The target is a bacterial protein containing a DUF3223 domain, and the sequence used here may cover just one domain of it.

Target sequence: MKKQIQIGERIFSSQKEALAYYKMMLNSYEFGQSLNDSDFNDLLALLNYDYQMSFKEELQVESIAGDVVENEEKRESLFVENIKVSKVQFRTKCFEIFLSDKSSYYTSYIMLVNRKGYSPDSIFATACRNCIQSDLVAVKQQYFKDNFVNGSVKCQETGVPSTWEELAVDHRQPNTLSVIIDRFKEVNNINLEAIEYQTTKSNLIIFKDLELMQKFVLYHRGKATLRVVRKERNSARSAMGRVKRNSKDLPIGPSQLSLF

The starting design is a minibinder of 80 residues with four helices: MSFSSELHQSPEAYGLLNPLEKKLFTLYNQLQIALEELDELLEEAKKKNTPEVQKEIKEVEEEIKIVKEQIIEVKKEMEQ

Predicted starting complex, target first:
């Protein structure tokens, strides 16, 4: 029996059915046309459906949603304004996502439907990252409160005076966030296939079971050793583990890394 | 930075990239979209191989070649 998938409010009997739906949507528009309201909401739901994030800094959730409470006040300036059907550089038709900062990018509905965000492990890790963001923000706020001198604080790794925007919260080894998540799953005998999720108003995936969410938050508090470091230091560390999956894309070698 | 088909497609992930990383992200997405189109055309050719399908295949293959060259150029810029 094929596994049903739900993208936003739509339920598909299979991945193949979902792909056919978005293919038909794409082909119903001419180049340059904006999606109507219904299709826009469907594509927005599809974008939120893909929560597999891996940044070069190893602390990707902290960079994106590291300031969930405070960052929602800041990050509300970046949202999807419009989605169009566009002609990629030459001829191939695709969806183009337009953001509130006037930037845009092309995306593949096939990648979005087929991404390993369906992997129970990946979605679980994403929910874990999302539910600790308030604590990470609090750590950064306290660090600034305690160490603010003459308009800046020092990076805990380099000592360089830095501003809020130049700094990120980092999980100090050996208890990186991925290690903490893996141990939590093991200790609590988590059945990944049974976990249910929901989406916040900010389109973040979190656990539907709030007791599970609180349990992870408390576990993380007991295991994490956090520090406040310059974002470029996170970037250098992320680069060491950046090739996570081979695919049909171009090979990526060490000379292709911006920081090594 | 390592960029691959595992790059997250969310607006938040894209927004954290610097300008060269955004350019590379866009080129990888273009490459993936072109590869998907090529796969569809090759399947169509198995069912009914017409001169029109063969022309489309050649055009998409040329697009793929050009995008790969552009990726190489951006990666060189990132190494300076």
């Amino acid at each position: 029996m094929k596994k049903q998938i739900q993208i936003g409010e739509r339920i598909f009997s299979s991945q193949k059915e979902a792909l056919a739906y978005y293919k038909m949507m794409l082909n119903s528009y001419e180049f340059g046309q904006s999606l109507n309201d219904s299709d826009f909401n469907d594509l927005l739901a599809l974008l939120n459906y893909d929560y597999q994030m891996s940044f070069k800094e190893e602390l990707q959730v902290e960079s994106i949603a590291g300031d969930v409470v405070e960052n929602e006040e800041k990050r509300e300036s970046l949202f999807v304004e419009n989605i169009k059907v566009s002609k990629v550089q030459f001829r191939t038709k695709c969806f183009e996502i337009f953001l509130s900062d006037k930037s845009s990018y092309y995306t593949s509905y096939i990648m979005l439907v087929n991404r390993k965000g369906y992997s129970p492990d990946s979605i679980f890790a994403t929910a874990c990252r999302n539910c600790i963001q308030s604590d990470l923000v609090a750590v950064k706020q306290q660090y600034f409160k305690d160490n603010f001198v003459n308009g800046s604080v020092k990076c805990q790794e380099t000592g360089v005076p830095s501003t809020w925007e130049e700094l990120a919260v980092d999980h100090r080894q050996p208890n990186t966030l991925s290690v903490i998540i893996d141990r939590f799953k093991e200790v609590n005998n988590i059945n990944l296939e049974a976990i249910e999720y929901q989406t916040t108003k900010s389109n973040l995936i979190i656990f539907k079971d709030l007791e599970l969410m609180q349990k992870f938050v408390l576990y993380h508090r007991g295991k994490a050793t956090l520090r406040v470091v310059r974002k470029e230091r996170n970037s250098a560390r992320s680069a060491m583990g950046r090739v996570k999956r081979n695919s049909k894309d171009l090979p990526i070698g060490p000379s292709q890394l911006s920081l090594f | 930075m390592s960029f691959s088909s595992e790059l997250h497609q969310s607006p938040e992930a894209y927004g954290l990239l610097n300008p060269l990383e955004k350019k590379l992200f866009t080129l990888y997405n273009q490459l993936q979209i072109a590869l998907e189109e090529l796969d569809e055309l090759l399947e169509e050719a198995k069912k009914k191989n017409t001169p029109e399908v063969q022309k489309e295949i050649k055009e998409v293959e040329e697009e793929i070649k050009i995008v790969k060259e552009q990726i190489i150029e951006v990666k060189k810029e990132m190494e300076q």

The site includes a target strand bearing Tyr105 and Tyr106, the stretch that follows through Leu112, and a loop from Val88 to Thr92. The binder's third helix lies across these features, while its fourth meets the loop. All structures and binding outcomes here are predictions from modeled complexes, and none is measured.

With glycine in place of the binder's Lys22, is predicted binding better, worse or the same as for the starting design? Far worse. Lys22, in the third helix, only grazes the target's Asp101, yet the variant has no reliable pose. So small a contact hardly explains this, but flexible glycine may destabilize the helix.

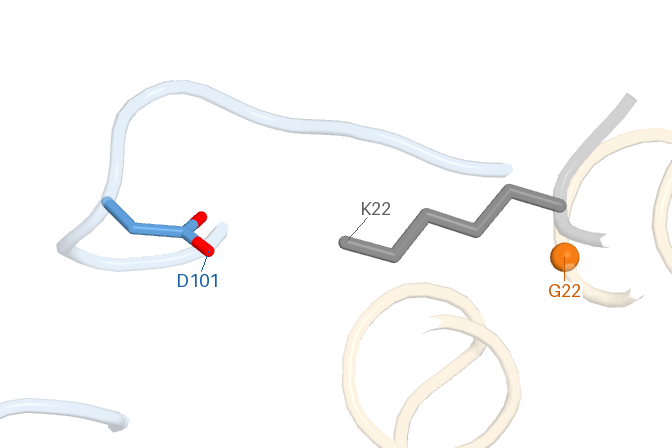
Glycine (orange) in place of Lys22 (gray), near the target's Asp101 (blue). The close-ups each come from a single predicted structure, whose polar contacts are dashed; the text follows the consensus of the predictions, so the two can differ.

How would you classify the predicted effect of threonine in place of Ser2: enhancing, neutral or detrimental? Roughly neutral. Neither residue makes lasting contact from this loop at the start of the binder, although the pose shifts. The starting design remains the best design so far.

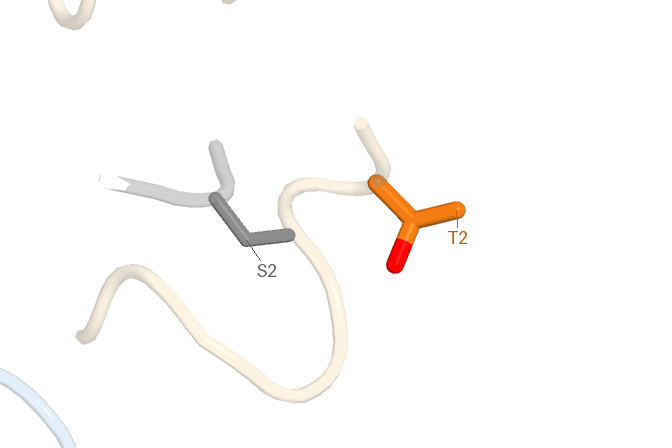
Threonine in place of Ser2, with no target residue close enough to draw.

Is a colleague right that tyrosine in place of each of Ser5, His8 and Gln9, with isoleucine in place of Gln30, weakens predicted binding? Yes, greatly. Originally, Ser5's backbone hydrogen-bonds to the target's Arg115, and His8 contacts its Gln52 and Met53. The binder's Gln9 hydrogen-bonds to Tyr105 and Thr107 and rests on Met111 and Leu112, while Gln30 lies against Val88 and Tyr106. The variant cannot be placed with confidence. Three large rings may crowd the site, but no single mutation can be blamed.

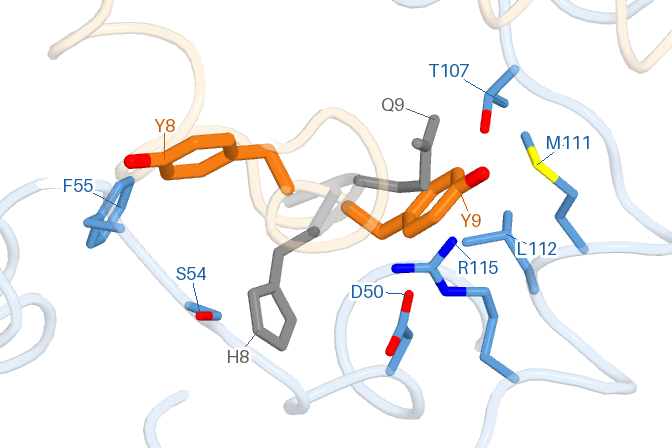
Tyrosines in place of His8 and Gln9, near the target's Ser54, Thr107, Met111 and Arg115.

Is the variant with arginine in place of Glu79 predicted to bind better, worse or the same? About the same, so it is set aside. The pose moves, but this position late in the fourth helix has no persistent target partner with either charge.

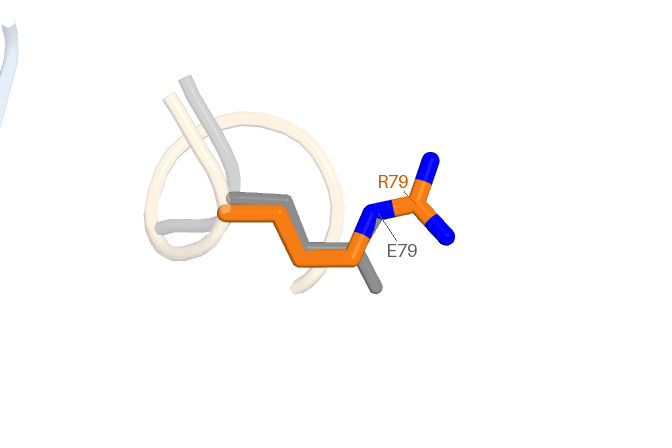
Arginine in place of Glu79, with no target residue within drawing range.

Are tyrosine in place of Met1, histidine in place of Asn29, lysine in place of Glu63 and phenylalanine in place of Lys68 together enhancing, neutral or detrimental in the prediction? Strongly detrimental. Met1 and Lys68 have no regular contacts, but Asn29 hydrogen-bonds to the backbone of the target's Tyr106, and Glu63 lies on its Phe90 and hydrogen-bonds to Thr92. No dependable pose emerges. Disrupting those bonds is a plausible cause, as is bringing a positive charge near the target's Arg91.

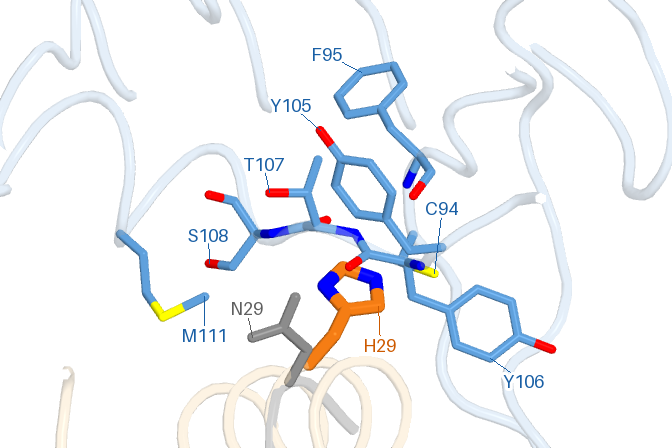
Histidine in place of Asn29, beside the target's Tyr106, Thr107 and Ser108.

Is it true that valine in place of Ile33 makes the modeled binding poorer? Yes, much poorer. From the third helix, Ile33 nestles among the target's Val88, Thr92, Cys94, Thr107 and Ser108. Valine is just one carbon smaller, yet the complex becomes uncertain, suggesting that this hollow needs a side chain with enough reach.

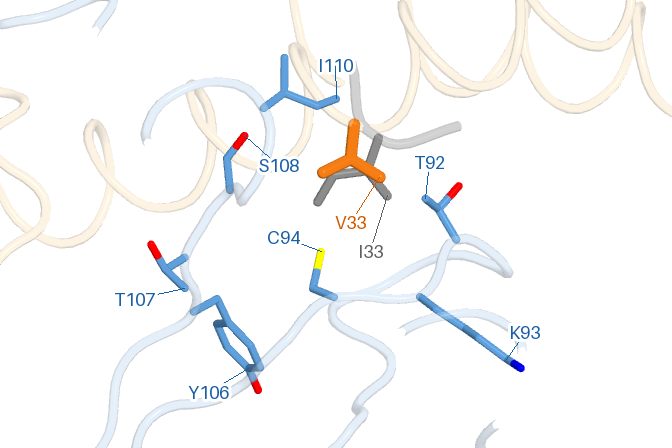
Valine in place of Ile33, among the target's Thr92, Cys94, Thr107 and Ser108.

Does methionine in place of Ile33 leave predicted binding better, worse or the same? About the same, and isoleucine stays. Methionine keeps the target's Cys94 and Ser108 and adds Tyr109, but gives up Val88, Thr92 and Thr107. As the pose shifts, the binder's Thr26 and Asn29 gain packing, while its Pro11 and Tyr14 lose contacts. These changes may cancel, with the flexible chain supplying reach that valine lacks.

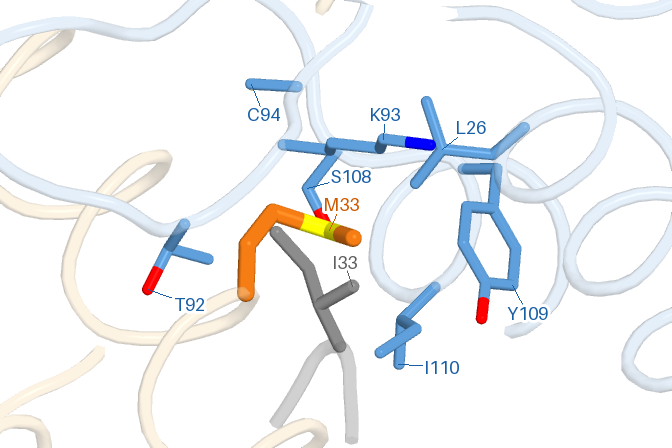
Methionine in place of Ile33, near the target's Cys94, Ser108 and Tyr109.

Is valine in place of Ile66 expected to be enhancing, neutral or detrimental? Close to neutral, so it is not kept. Ile66, in the fourth helix, leans on the target's Phe90, whereas valine only brushes Gln89 in a shifted pose. This hydrophobic contact seems dispensable.

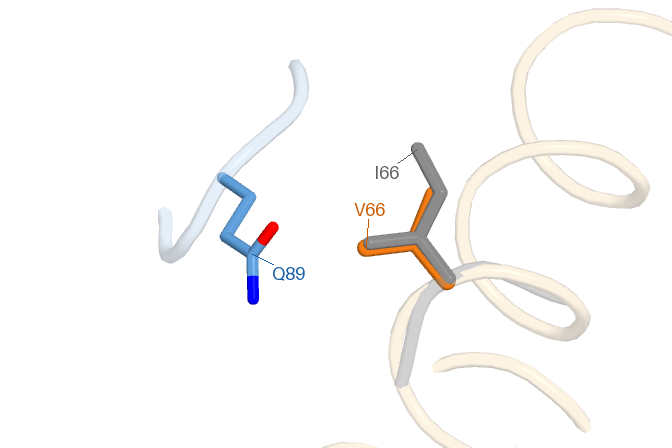
Valine in place of Ile66, next to the target's Gln89.

Would you agree that proline in place of Ala34, arginine in place of Glu56, alanine in place of Lys68 and leucine in place of Ile71 lower predicted affinity? Yes, sharply. Ala34 and Glu56 lose faint contacts with the target's Thr92 and Arg91, respectively, and the other two positions make none that last. The binder adopts a different pose. Proline could kink the third helix, and arginine could repel Arg91, but these effects are not separated.

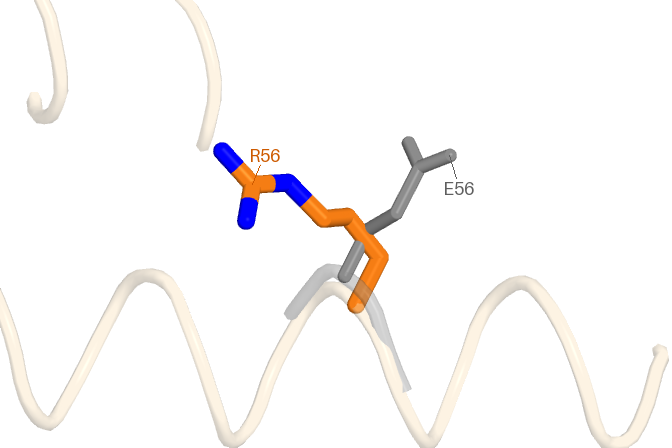
Arginine in place of Glu56, with no target residue near enough to show.

With asparagine in place of His8, is computed binding better, worse or the same? Better, and this becomes the best design so far. From its loop, histidine hydrogen-bonds to the backbone of the target's Gln52 and presses against Gln52 and Met53. Asparagine holds no lasting contact, and the pose shifts. The contacts do not explain the gain.

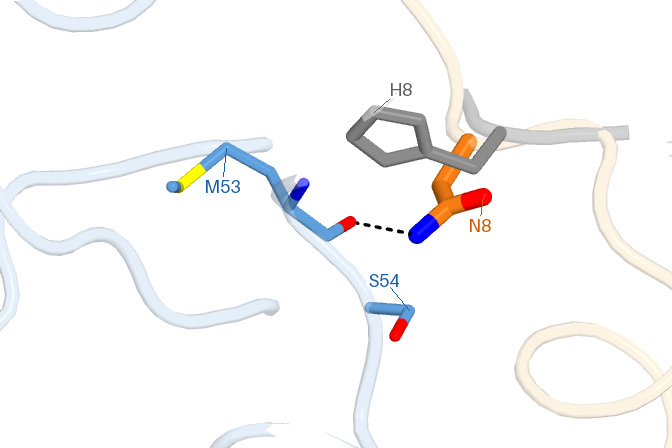
Asparagine in place of His8, near the target's Met53 and Ser54.

How would you classify the predicted effect of arginine in place of each of Glu21, Lys22 and Glu63, with aspartate in place of Leu24? Strongly detrimental. In the Asn8 design, Glu21 and Leu24 have no regular target partner, Lys22 skims the target's Asp101, and Glu63 sits against its Gln89 and Phe90. The variant has no trustworthy pose. A positive charge again replaces Glu63, though aspartate could also disturb the binder's own hydrophobic packing.

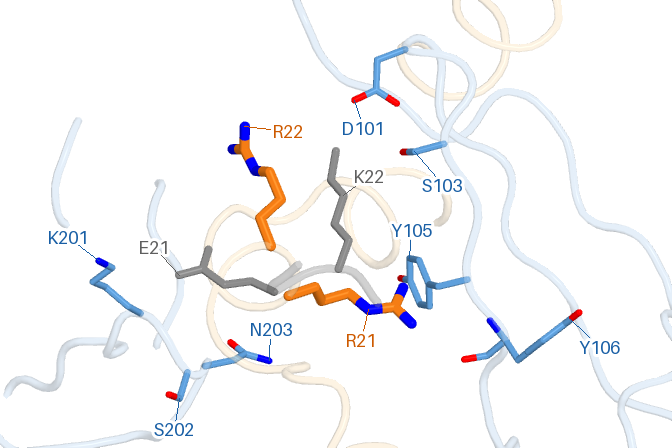
Arginines in place of Glu21 and Lys22, near the target's Asp101, Ser103 and Tyr105.

A colleague expects tyrosine in place of Ile33 to bind more poorly than the best design so far; does the prediction agree? Yes, it is poorer. Isoleucine here touches the target's Cys94 and Ser108. Tyrosine adds Leu26, Lys93, Thr107 and Tyr109, with hydrogen bonds to the backbones of Phe95 and Thr107. The pose shifts, and the binder's Glu6 and Gln9 gain contacts while its Pro11 and Tyr14 lose some. Methionine brings those same losses without a penalty, so the rigid ring itself may fit less comfortably, despite its extra contacts.

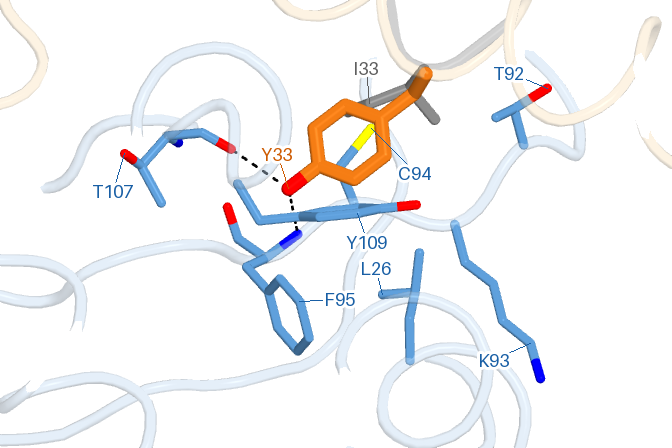
Tyrosine in place of Ile33, among the target's Leu26, Cys94, Phe95 and Thr107.

With leucine in place of both Asn8 and Phe25, tyrosine in place of Glu37 and glutamate in place of Gln70, is predicted binding better, worse or the same? Worse. Leu8 gains packing around the target's Tyr51 and Tyr118, and Tyr37 adds Phe90 to its Thr92 contact. However, position 25 loses its packing on the target's Tyr105, and position 70 its hydrogen bond to Gln89. In the shifted pose, the binder's Gln30 also leaves Tyr106. The losses along the strand may outweigh the gains.

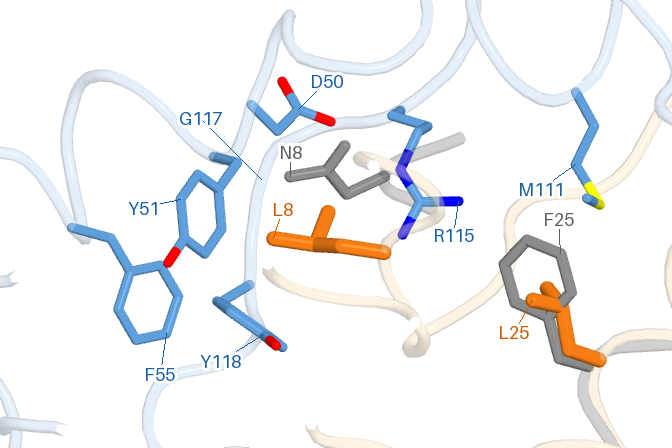
Leucines in place of Asn8 and Phe25, with the target's Tyr51, Met111, Arg115 and Tyr118.

Is glutamate in place of Leu17 predicted to be enhancing, neutral or detrimental? Severely detrimental. Leu17 lies in the loop before the third helix and has no consistent target contact, yet the variant cannot be positioned reliably. Interface contacts offer no explanation; the leucine may support the binder's own fold.

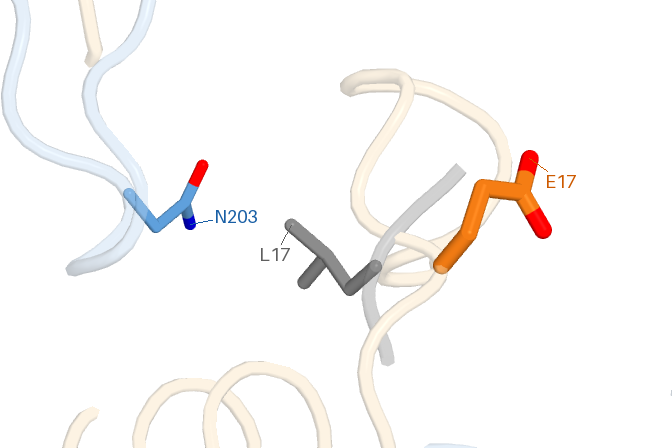
Glutamate in place of Leu17, near the target's Asn203.

Is it true that isoleucine in place of Asn8 weakens modeled binding? No, it strengthens it, giving a new best design so far. Where asparagine has no steady partner, isoleucine settles against the target's Tyr51, Tyr118, Ser122, Ile123 and Thr126. The pose shifts, bringing the binder's Glu6 to the target's Ser119 and Ser122, and its Leu16 to Gln133. Covering this partly hydrophobic patch may help, although the Leu8 variant shows that packing nearby guarantees nothing.

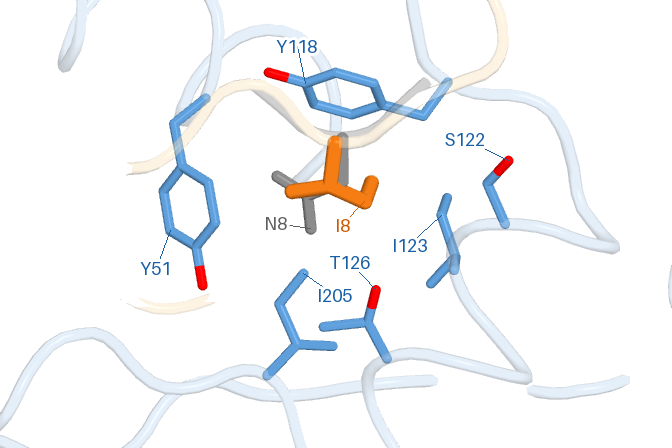
Isoleucine in place of Asn8, against the target's Tyr51, Tyr118, Ile123 and Thr126.

With tyrosine in place of Glu6, asparagine in place of Gln9 and lysine in place of both Gln70 and Gln80, is predicted binding better, worse or the same? Far worse. In the Ile8 design, Glu6 contacts the target's Ser119 and Ser122, while Gln70 and Gln80 hydrogen-bond to its Gln89 and Gln173, respectively. The binder's Gln9 bonds through its backbone to Tyr105 and Tyr118 and lies on Met111 and Leu112. The variant yields no convincing pose. Shortening Gln9 may spoil that packing, but any of the mutations could contribute.

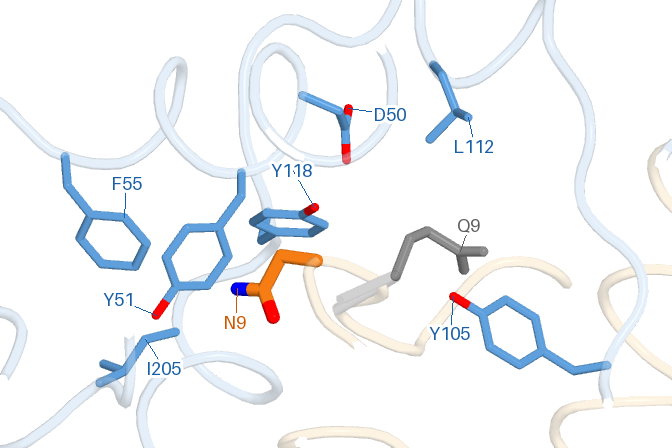
Asparagine in place of Gln9, near the target's Tyr105, Leu112 and Tyr118.

Are serine in place of Glu6, tyrosine in place of Gln30, threonine in place of Ile33 and tryptophan in place of Lys76 enhancing, neutral or detrimental in the prediction? Highly detrimental. Lys76 has no regular partner, but Glu6 meets the target's Ser119 and Ser122, Gln30 its Val88 and Tyr106, and Ile33 the hollow around Cys94. The variant's placement is unresolved. Threonine, as short as valine and more polar, is a reasonable suspect, though it is not tested alone.

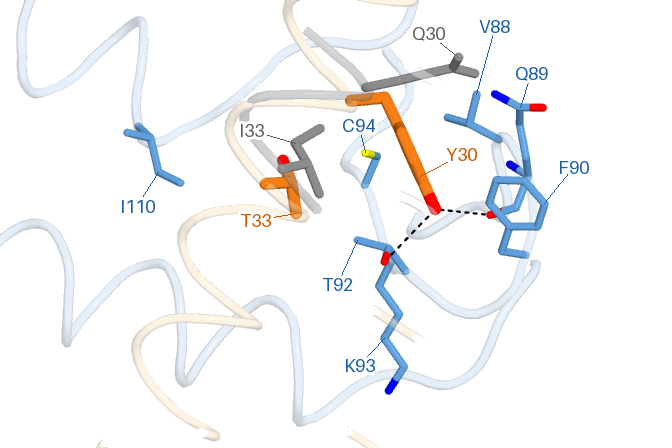
Tyrosine in place of Gln30 and threonine in place of Ile33, near the target's Val88, Thr92 and Cys94.

Is a colleague right that tyrosine in place of Glu6, asparagine in place of Ile8, glutamine in place of Glu12 and asparagine in place of Thr26 reduce predicted affinity? No, it rises, and all four are kept. Thr26 simply rests on the target's Tyr106, whereas Asn26 packs against Tyr105 and Tyr106 and hydrogen-bonds to the backbones of Ser104 and Tyr106. Gln12 trades glancing contacts around the target's Asn203 for packing on Arg75. Tyr6 has no lasting contact, and Asn8 gives up isoleucine's patch, only grazing Ser54 and Glu58. As the pose shifts, the binder's Gln9, Gln30 and Glu37 gain contacts, while its Leu16, Glu21 and Ile33 lose some. An amide suits a strand's exposed backbone, so Asn26 is a plausible contributor, but the credit belongs to the set.

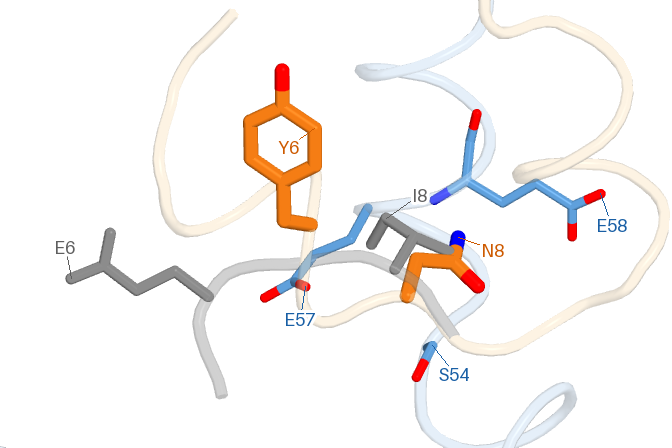
Tyrosine in place of Glu6 and asparagine in place of Ile8, near the target's Ser54, Glu57 and Glu58.

This variant is the best overall, predicted to bind far better than the start, with a confidently modeled interface. It differs from the start at Tyr6, Asn8, Gln12 and Asn26.

Final sequence: MSFSSYLNQSPQAYGLLNPLEKKLFNLYNQLQIALEELDELLEEAKKKNTPEVQKEIKEVEEEIKIVKEQIIEVKKEMEQ

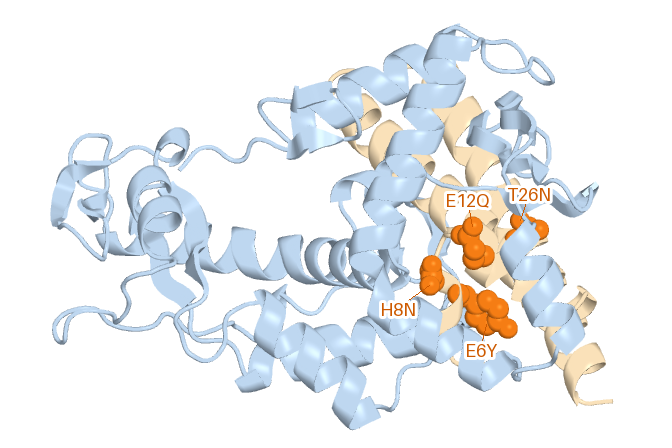
The final complex, with the target pale blue, the binder pale orange and side chains that differ from the start as orange spheres.

The predictions favor a binder that combines packing with backbone hydrogen bonds along the target's Ser104 to Tyr106. The binder's Tyr14 and Phe25 supply aromatic packing, Asn26 and Asn29 supply short amides, and Gln9 and Gln30 extend the grip to Met111 and Val88. Position 33 needs a medium-sized hydrophobic side chain, isoleucine or methionine, against the target's Cys94 and Ser108.

Around this center, the favored design matches charges. Its Glu37, Glu56 and Glu59 pair with the target's Arg91, Glu40 with Lys23, and Lys22 with Asp101, while Glu63 hydrogen-bonds along the target's backbone from Gln89 to Thr92. Position 8 can take asparagine or isoleucine, depending on its neighbors and the pose, and positions 2, 66 and 79 tolerate the mutations tried.

The predictions argue against valine or tyrosine at binder position 33, glycine at 22 and glutamate at 17. Less certainly, since these appear only in combinations, they disfavor replacing Gln9, putting proline in the third helix, or placing positive charges near the target's Arg91.